Mutations in a nanobody directed at a RelE/ParE family toxin

The target was a bacterial type II toxin-antitoxin system RelE/ParE family toxin.

Target sequence: MNNVKEYRVITTPTFEREMKKLLKRNPRAAEQTEQLLEFLKTDPYNRSGMRDIKKLTDVKEGEGQWRIRTGNYRVRYDIIGEEVVLHFVGHRR

Starting nanobody, numbered sequentially along the chain: QVQLQESGGGLVQAGGSLRLSCAASGSIGALVDWTWYRQAPGKQREWVATMRRDGSTEYASSVEGRFTLSRDNAKNTVYLQMNSLKPEDTAVYYCNLDLWGVDYWGQGTQVTVSS

A model of the two together, with the target as the first chain:
């Protein structure tokens, strides 16, 4: 029996706007980003080590202290209790 | 690119049932809103029912109690079960999907209810 803790994924207006832009500009990257969101439902702290996740020390709590990456794209998020709050998706520099 | 394909329309006698399907191509996840509209000849397109991303549903008063939305996220498909059909339900039914604020439309499927 698999007792996987699940987190509720919460979007923000900024995240939704950036996903809309991403979907229009690069549908394949939007699809890859969706896979990152599915991962965050079960392992946002990256205890498995299966994703490129980092906690950013120079970012205020509530402003996306966590970052998950795939290829040239990243998602910034916070973990609040059993919620994962998505703040931003964008192209890395 | 997301494409929608409706199916399940046809000719049915009053009192009968039909099940419409709308399938989306590609990987779209669960954070989508699905909406059915219909348009009878010579009339404006009217809203029928919406399933929001949180799973909640809302129906036009003319169909509430007779029509039921459901979805299968593994198949990227929404269903409209239409029971107790009336001649007034005759229309082309259109599926709309709202993904991150981008609207996608199907081509429509004809439903004809004979008296």
């Amino acid at each position: 029996m698999n007792n996987v803790k699940e987190y509720r994924v919460i979007t923000t207006p900024t995240f939704e706007r950036e996903m809309k832009k991403l979907l229009k500009r690069n549908p394949r990257a939007a699809e890859q980003t969706e896979q990152l969101l599915e991962f965050l439902k079960t392992d946002p702290y990256n205890r498995s080590g299966m994703r490129d996740i980092k906690k950013l020390t120079d970012v205020k709590e509530g402003e996306g202290q966590w970052r998950i990456r795939t290829g040239n794209y990243r998602v910034r998020y916070d973990i609040i209790g059993e919620e994962v709050v998505l703040h931003f998706v964008g192209h890395r520099r | 690119q997301v494409q929608l394909q409706e199916s399940g329309g046809g000719l049915v006698q009053a009192g009968g049932s039909l099940r419409l399907s709308c399938a989306a191509s590609g990987s779209i996840g669960a954070l989508v809103d699905w909406t059915w509209y219909r348009q009878a000849p010579g009339k404006q397109r009217e809203w029928v029912a919406t399933m929001r991303r949180d799973g909640s549903t809302e129906y036009a008063s003319s169909v509430e109690g007779r029509f039921t939305l459901s979805r299968d996220n593994a198949k990227n498909t929404v269903y409209l079960q239409m029971n107790s059909l009336k001649p007034e339900d005759t229309a082309v039914y259109y599926c709309n999907l709202d993904l991150w604020g981008v609207d996608y439309w199907g081509q429509g499927t004809q439903v004809t209810v004979s008296s």

All structures and outcomes described here were computed, and none was measured.

In round 1, the nanobody received Gly26Asn in CDR1 and Val102Ala in CDR3, and it came out behind in the prediction. Neither this variant nor the starting design could be placed reliably on the target, so no contacts explained the difference. The starting design remained the template, the best design so far and the basis for the next round.

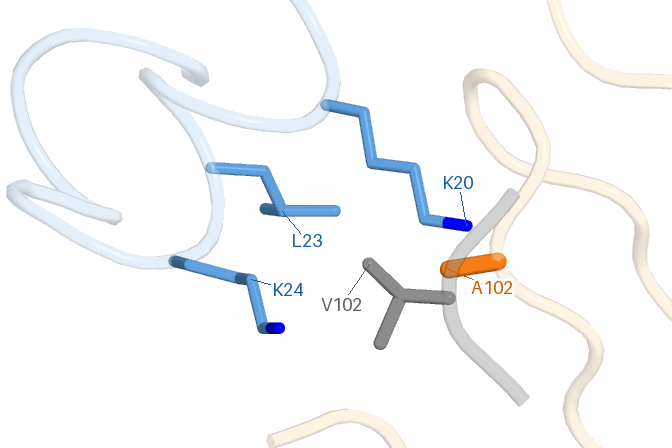
Val102Ala is shown with target Lys20, Leu23 and Lys24, with the old side chain in gray, the new one in orange and target residues in blue. Here and below, any dashes link polar atoms that lie close in one sampled model; some don't hold up in repeat predictions, and the text doesn't count them.

Round 2 combined Ile28Phe in CDR1 with Val102Pro in CDR3, and computed binding went down. Proline restricts a loop's backbone, but without a dependable model of the complex the loss could not be traced to either mutation.

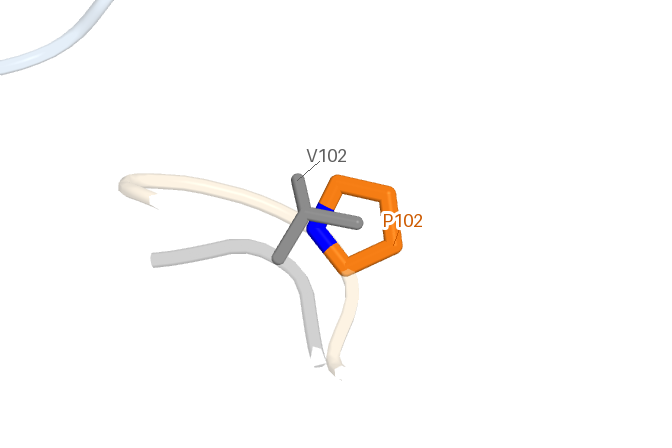
Val102Pro is shown with the old binder laid onto the new pose and no target residue near enough to draw.

Arg53His in CDR2, tested in round 3, was disfavored by the calculation. It exchanged a long, positive side chain for a shorter, mostly neutral ring, and the binding mode stayed uncertain.

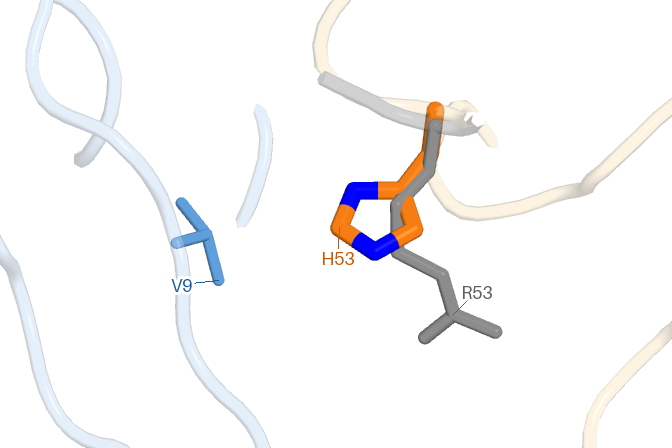
Arg53His is shown with target Val9, the old binder laid onto the new pose.

The Gly26Ala variant of round 4 was expected to be a weaker binder than the template. Alanine allows CDR1 less backbone freedom than glycine, but there was no trustworthy interface against which to check that explanation.

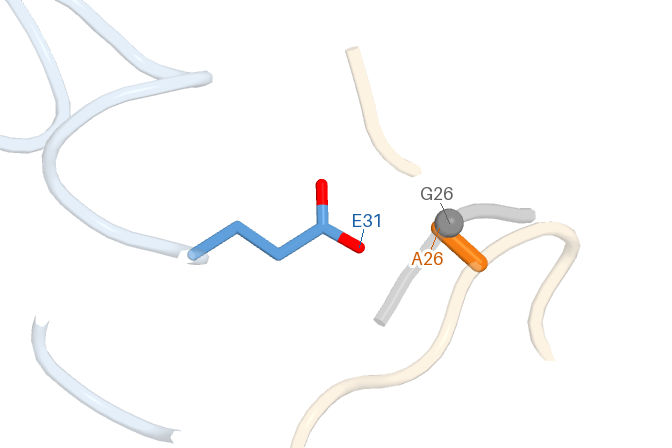
Gly26Ala is shown with target Glu31.

In round 5, Arg53Thr came out behind. Both replacements of Arg53 so far had removed its charge, which hinted that the charge was useful, although no partner could be identified. The template was still the starting design.

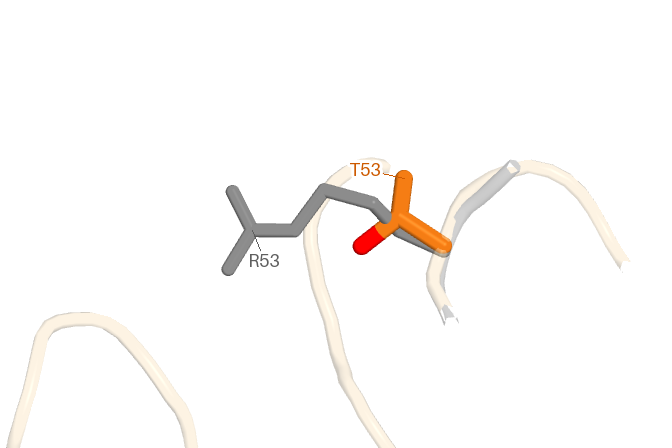
Arg53Thr is shown with the old binder laid onto the new pose and no target residue within drawing range.

Round 6 introduced Leu31Phe in CDR1 and Glu58Lys in CDR2, and computed binding went up sharply. The nanobody now took a well-defined position, with Phe31 lying against Glu34, Leu37 and Glu38 on a target helix. An aromatic ring can cover both a leucine and the nonpolar stems of neighboring glutamates, which plausibly anchored the loop. Lys58 made no consistent contact, although its reversal of charge may also have contributed. Both mutations entered the template.

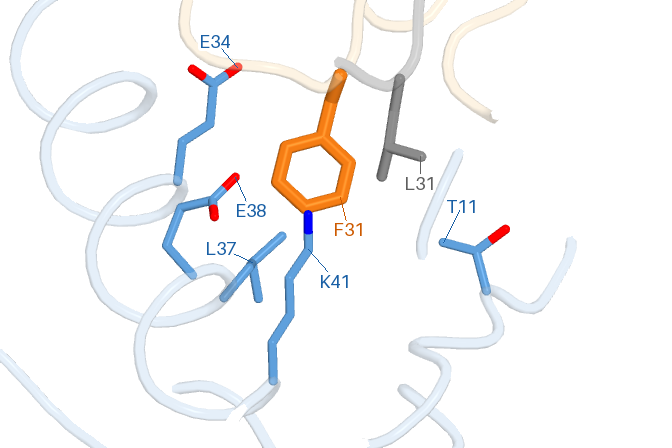
Leu31Phe is shown with target Thr11, Glu34, Leu37, Glu38 and Lys41.

In round 7, Ala30Leu in CDR1 together with Gly101Asp and Tyr104Arg in CDR3 was strongly disfavored by the calculation. In the template, these residues had only grazed target Glu38, Lys20 and Leu23, respectively. The variant had no reliable placement, and those light contacts did not explain so large a loss.

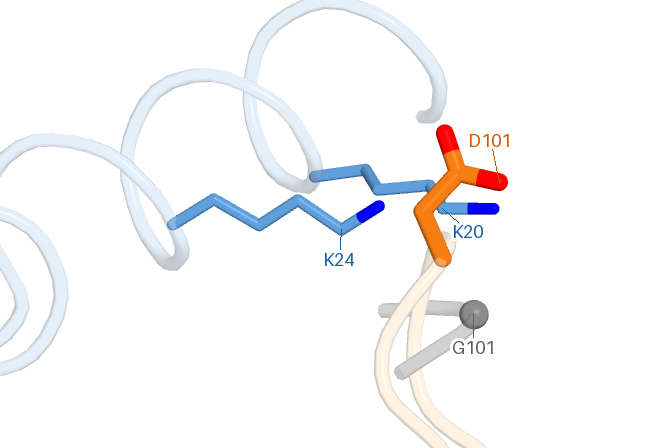
Gly101Asp is shown with target Lys20 and Lys24, the variant laid onto the earlier design's pose.

Round 8 paired Phe31Trp with Gly101Thr and fell far behind in the prediction. The defined binding mode was again lost. Tryptophan may have been too bulky for the place Phe31 held against target Glu34, Leu37 and Glu38, or threonine may have distorted CDR3 near target Lys20.

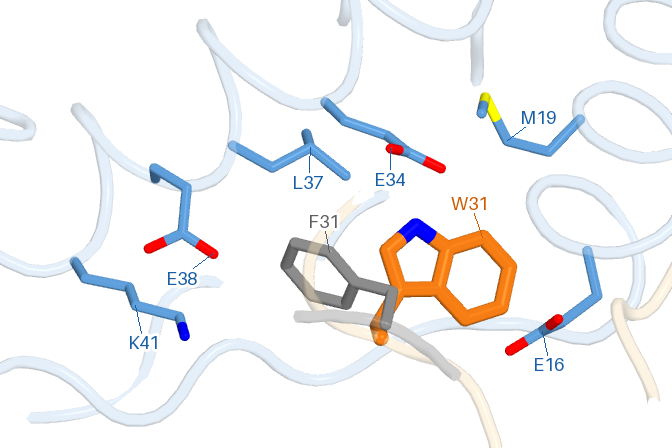
Phe31Trp is shown with target residues including Glu34, Leu37 and Glu38, the variant laid onto the earlier design's pose.

With Leu99Arg in CDR3, the design of round 9 was expected to be a stronger binder. Leu99 had rested against target Leu23, and arginine kept that contact while adding a salt bridge to target Glu34. Its hydrocarbon stem and charged tip apparently suited a nonpolar spot bordered by acid, enough to outweigh the loss of packing between nanobody Trp100 and target Leu23. Arg99 was carried forward.

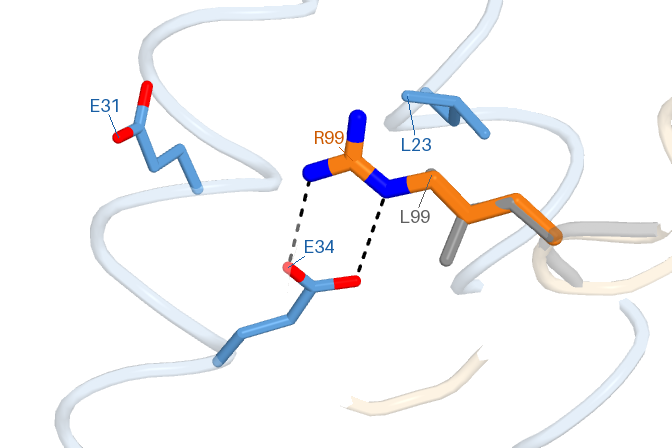
Leu99Arg is shown with target Leu23, Glu31 and Glu34.

Round 10 tested the reversion Phe31Leu alone, and computed binding went down. Phe31 had spanned target Glu34, Leu37, Glu38 and Lys41, whereas leucine reached only Leu37. Nanobody Trp100 gained packing against target Glu34, but this seemingly did not make up for the reduced coverage of the helix. The template kept Phe31.

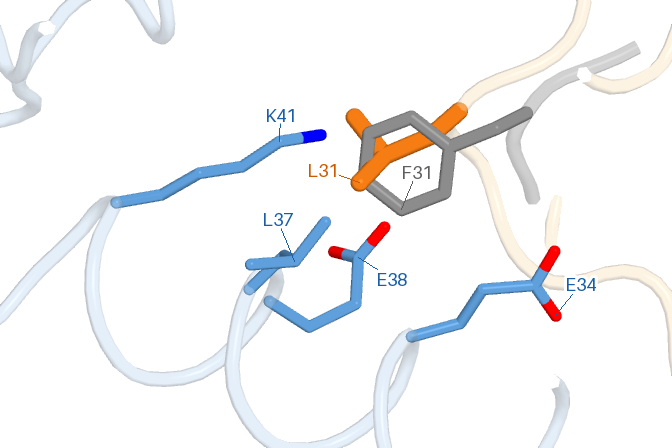
Phe31Leu is shown with target Glu34, Leu37, Glu38 and Lys41.

In round 11, Ser27Glu in CDR1, Phe31Leu and Gly101Ser gave what was expected to be a much weaker binder. Ser27 had formed a hydrogen bond to target Glu31, and the new glutamate put a negative charge beside that acid. Leu31 touched target Glu34 and Leu37 but not Glu38 or Lys41, and nanobody Trp100 again gained packing on Glu34. Ser101, like glycine, only brushed target Lys20. Charge repulsion was a likely reason for the larger loss than in round 10, though it was not tested separately.

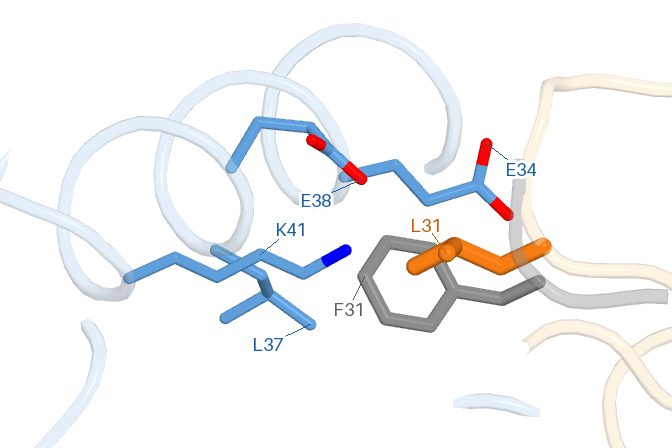
Phe31Leu in this variant is shown with target Glu34, Leu37, Glu38 and Lys41.

Ile28Val, in round 12, left computed binding essentially unchanged. Ile28 had no persistent contact and valine only skimmed target Glu34, consistent with a conservative change at the edge of the interface. The mutation was not retained.

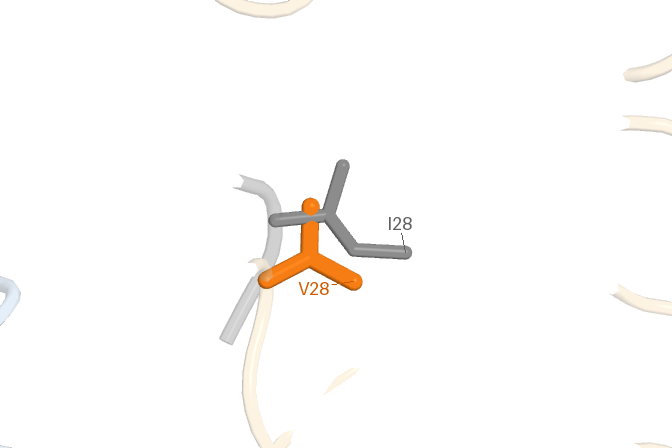
Ile28Val is shown with no target residue close enough to draw.

The calculation strongly disfavored Trp100Phe in round 13. In the template, this CDR3 tryptophan lay against target Thr11, Phe15, Glu16, Met19 and Leu37 and formed a hydrogen bond to Glu34, thereby touching a strand and both helical stretches of the site. With phenylalanine, the complex could no longer be modelled with confidence. The smaller ring lacks the indole NH, so lost surface, lost hydrogen bonding or both were probably responsible.

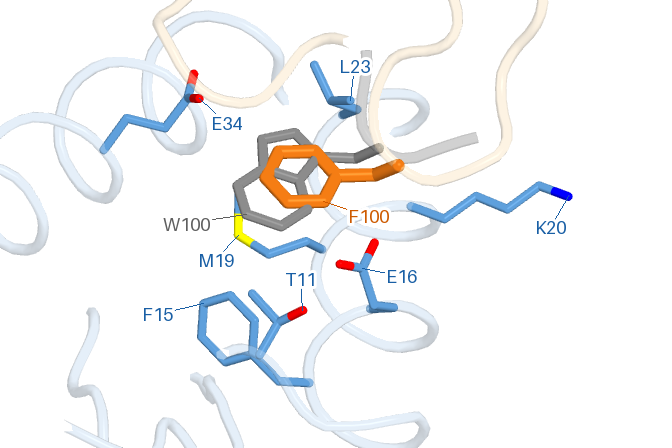
Trp100Phe is shown with target residues including Thr11, Phe15, Glu16, Met19 and Glu34.

Round 14 brought together Ile28Met, Phe31Tyr and Gly101Leu, and the variant came out behind in the prediction. Met28, like isoleucine, made no lasting contact. Tyr31 kept the packing on target Glu34, Leu37 and Glu38 and added a hydrogen bond to Glu38, but lost Lys41. Leu101 lay against target Glu16, Arg17 and Lys20, where glycine had scarcely reached Lys20. The contacts gave no clear reason for the decline.

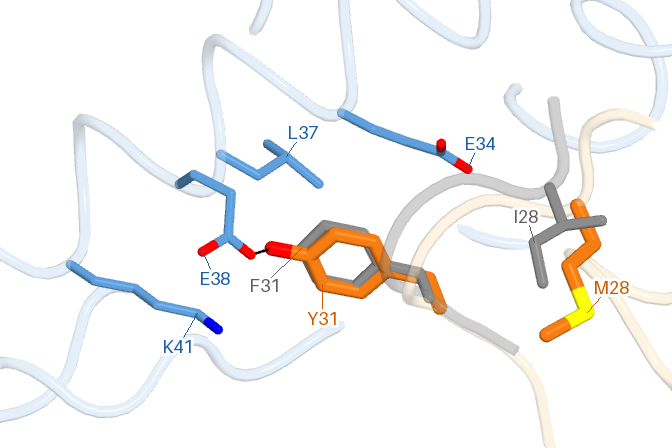
Phe31Tyr and Ile28Met are shown with target Glu34, Leu37, Glu38 and Lys41.

In round 15, Gly29Asp in CDR1 was combined with Arg99Tyr and Val102Ala, and computed binding went down steeply. No dependable pose remained. Tyrosine could not preserve the salt bridge from Arg99 to target Glu34, and alanine offered less surface where Val102 had met target Leu23 and Lys24. Aspartate also put an acid where Gly29 had lightly touched Glu34. Any of these changes could have contributed.

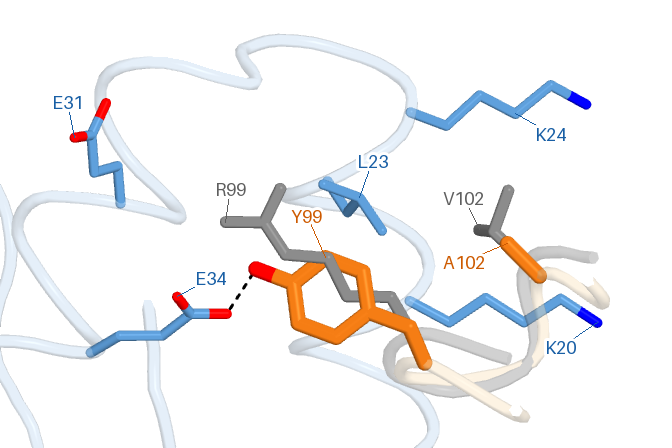
Arg99Tyr and Val102Ala are shown with target Lys20, Leu23, Lys24, Glu31 and Glu34.

Phe31Leu with Trp100Tyr, in round 16, came out far behind in the prediction. The nanobody's placement became uncertain, which had not happened with Phe31Leu alone. Tyrosine therefore seemed unable, at least alongside Leu31, to replace tryptophan against target Phe15, Met19 and Leu37, even though it can donate a hydrogen bond.

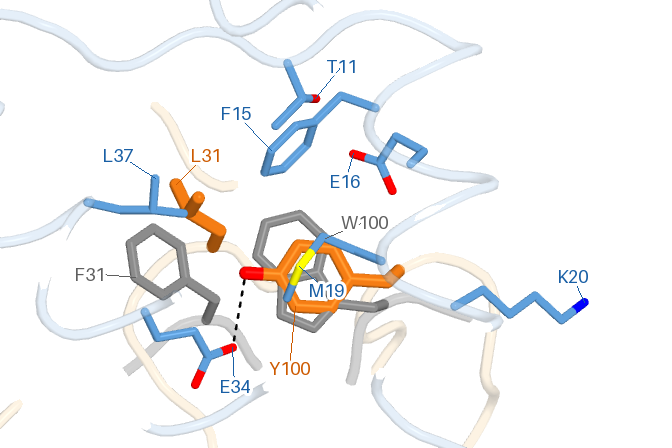
Trp100Tyr and Phe31Leu are shown with target residues including Phe15, Met19, Glu34 and Leu37.

Round 17 tested Phe31Val with Arg53Asn, a pair expected to make a much weaker binder. The mutations removed both the ring that covered the target helix from Glu34 to Lys41 and the charge that formed a salt bridge to target Glu16. The variant had no well-defined binding mode, and the two effects could not be separated.

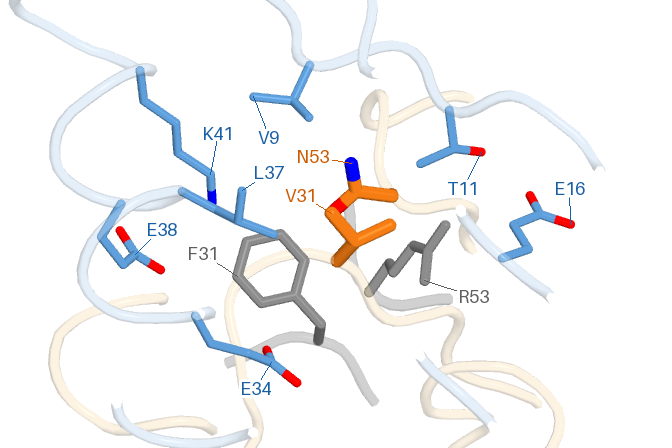
Phe31Val and Arg53Asn are shown with target residues including Glu16, Glu34, Leu37, Glu38 and Lys41.

In round 18, Arg53Tyr and Arg99Tyr were together disfavored by the calculation. Tyr53 packed against target Thr11 and formed hydrogen bonds to it and to the backbone of Val9 and Thr11. Tyr99 lay against target Leu23 and Glu34, with a hydrogen bond to the latter. However, the salt bridges to Glu16 and Glu34 were gone. Nanobody Val102 also lost its packing on target Leu23 and Lys24, while Phe31 exchanged target Glu38 for Val9. Neutral hydrogen bonds apparently did not compensate for these losses, and the round 9 design remained the template.

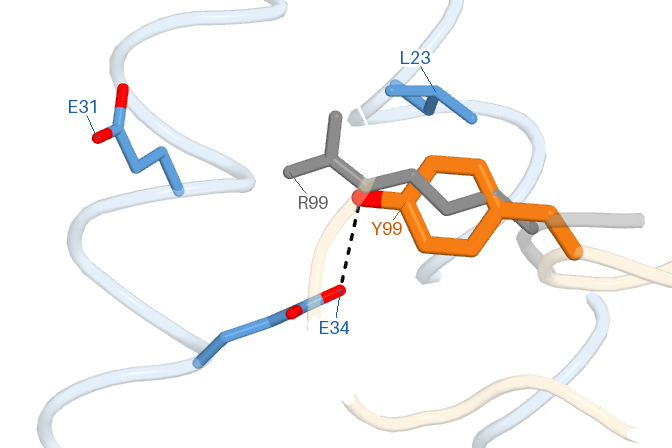
Arg99Tyr is shown with target Leu23, Glu31 and Glu34.

Round 19 introduced Ala30Phe, Phe31Leu and Val102Ile, and the variant came out ahead in the prediction. Ala30 had made only glancing contact with target Glu34 and Glu38, whereas Phe30 packed against Val9, Leu37, Glu38 and Lys41. Leu31 now rested on target Val9, and Ile102 added target Lys20 to the Leu23 and Lys24 contacts of valine. Elsewhere, nanobody Ser27 gained packing on target Glu31, and nanobody Asp54 formed a salt bridge with target Arg8. The ring at position 30 probably took over much of the role of Phe31, which would explain why leucine was now tolerated, although no single mutation could be credited. All three were kept.

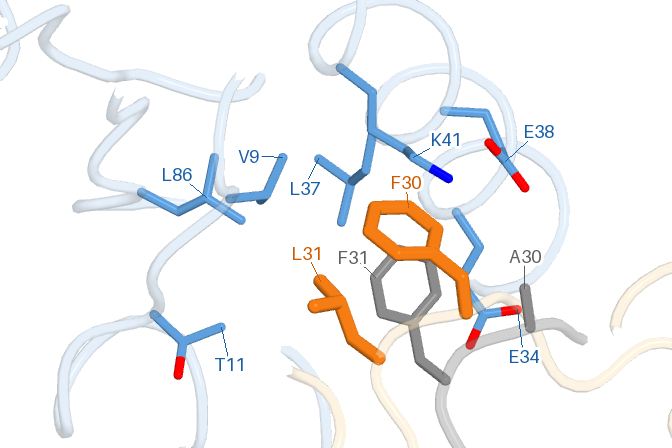
Phe31Leu and Ala30Phe are shown with target residues including Val9, Leu37, Glu38 and Lys41.

The round 19 design was the best overall. It had a confidently modelled interface and was expected to be a far stronger binder than the starting nanobody, from which it differed by Ala30Phe, Glu58Lys, Leu99Arg and Val102Ile.

Final sequence: QVQLQESGGGLVQAGGSLRLSCAASGSIGFLVDWTWYRQAPGKQREWVATMRRDGSTKYASSVEGRFTLSRDNAKNTVYLQMNSLKPEDTAVYYCNLDRWGIDYWGQGTQVTVSS

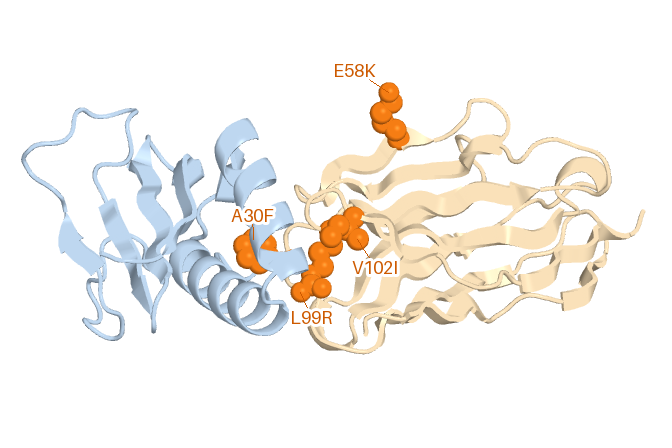
The whole final complex is shown with the target in pale blue, the binder in pale orange and the side chains that differ from the start as orange spheres.

Taken together, the predictions favored an interface built around nanobody Trp100, set against target Phe15, Met19 and Leu37 and hydrogen bonded to Glu34. They also favored a CDR1 phenylalanine over target Leu37, Glu38 and Lys41, either at position 31 or, in the best design, at position 30 with leucine beside it. Around this core, the preferred nanobody paired Arg53, Asp54 and Arg99 with target Glu16, Arg8 and Glu34, respectively, and placed a branched aliphatic residue at position 102 against target Leu23 and Lys24. The calculation disfavored smaller rings at position 100 and removal of the CDR1 ring without a replacement. On less direct evidence, it also argued against neutral substitutes for the two arginines, acids at positions 27 and 29 near target Glu31 and Glu34, and replacement of Gly101.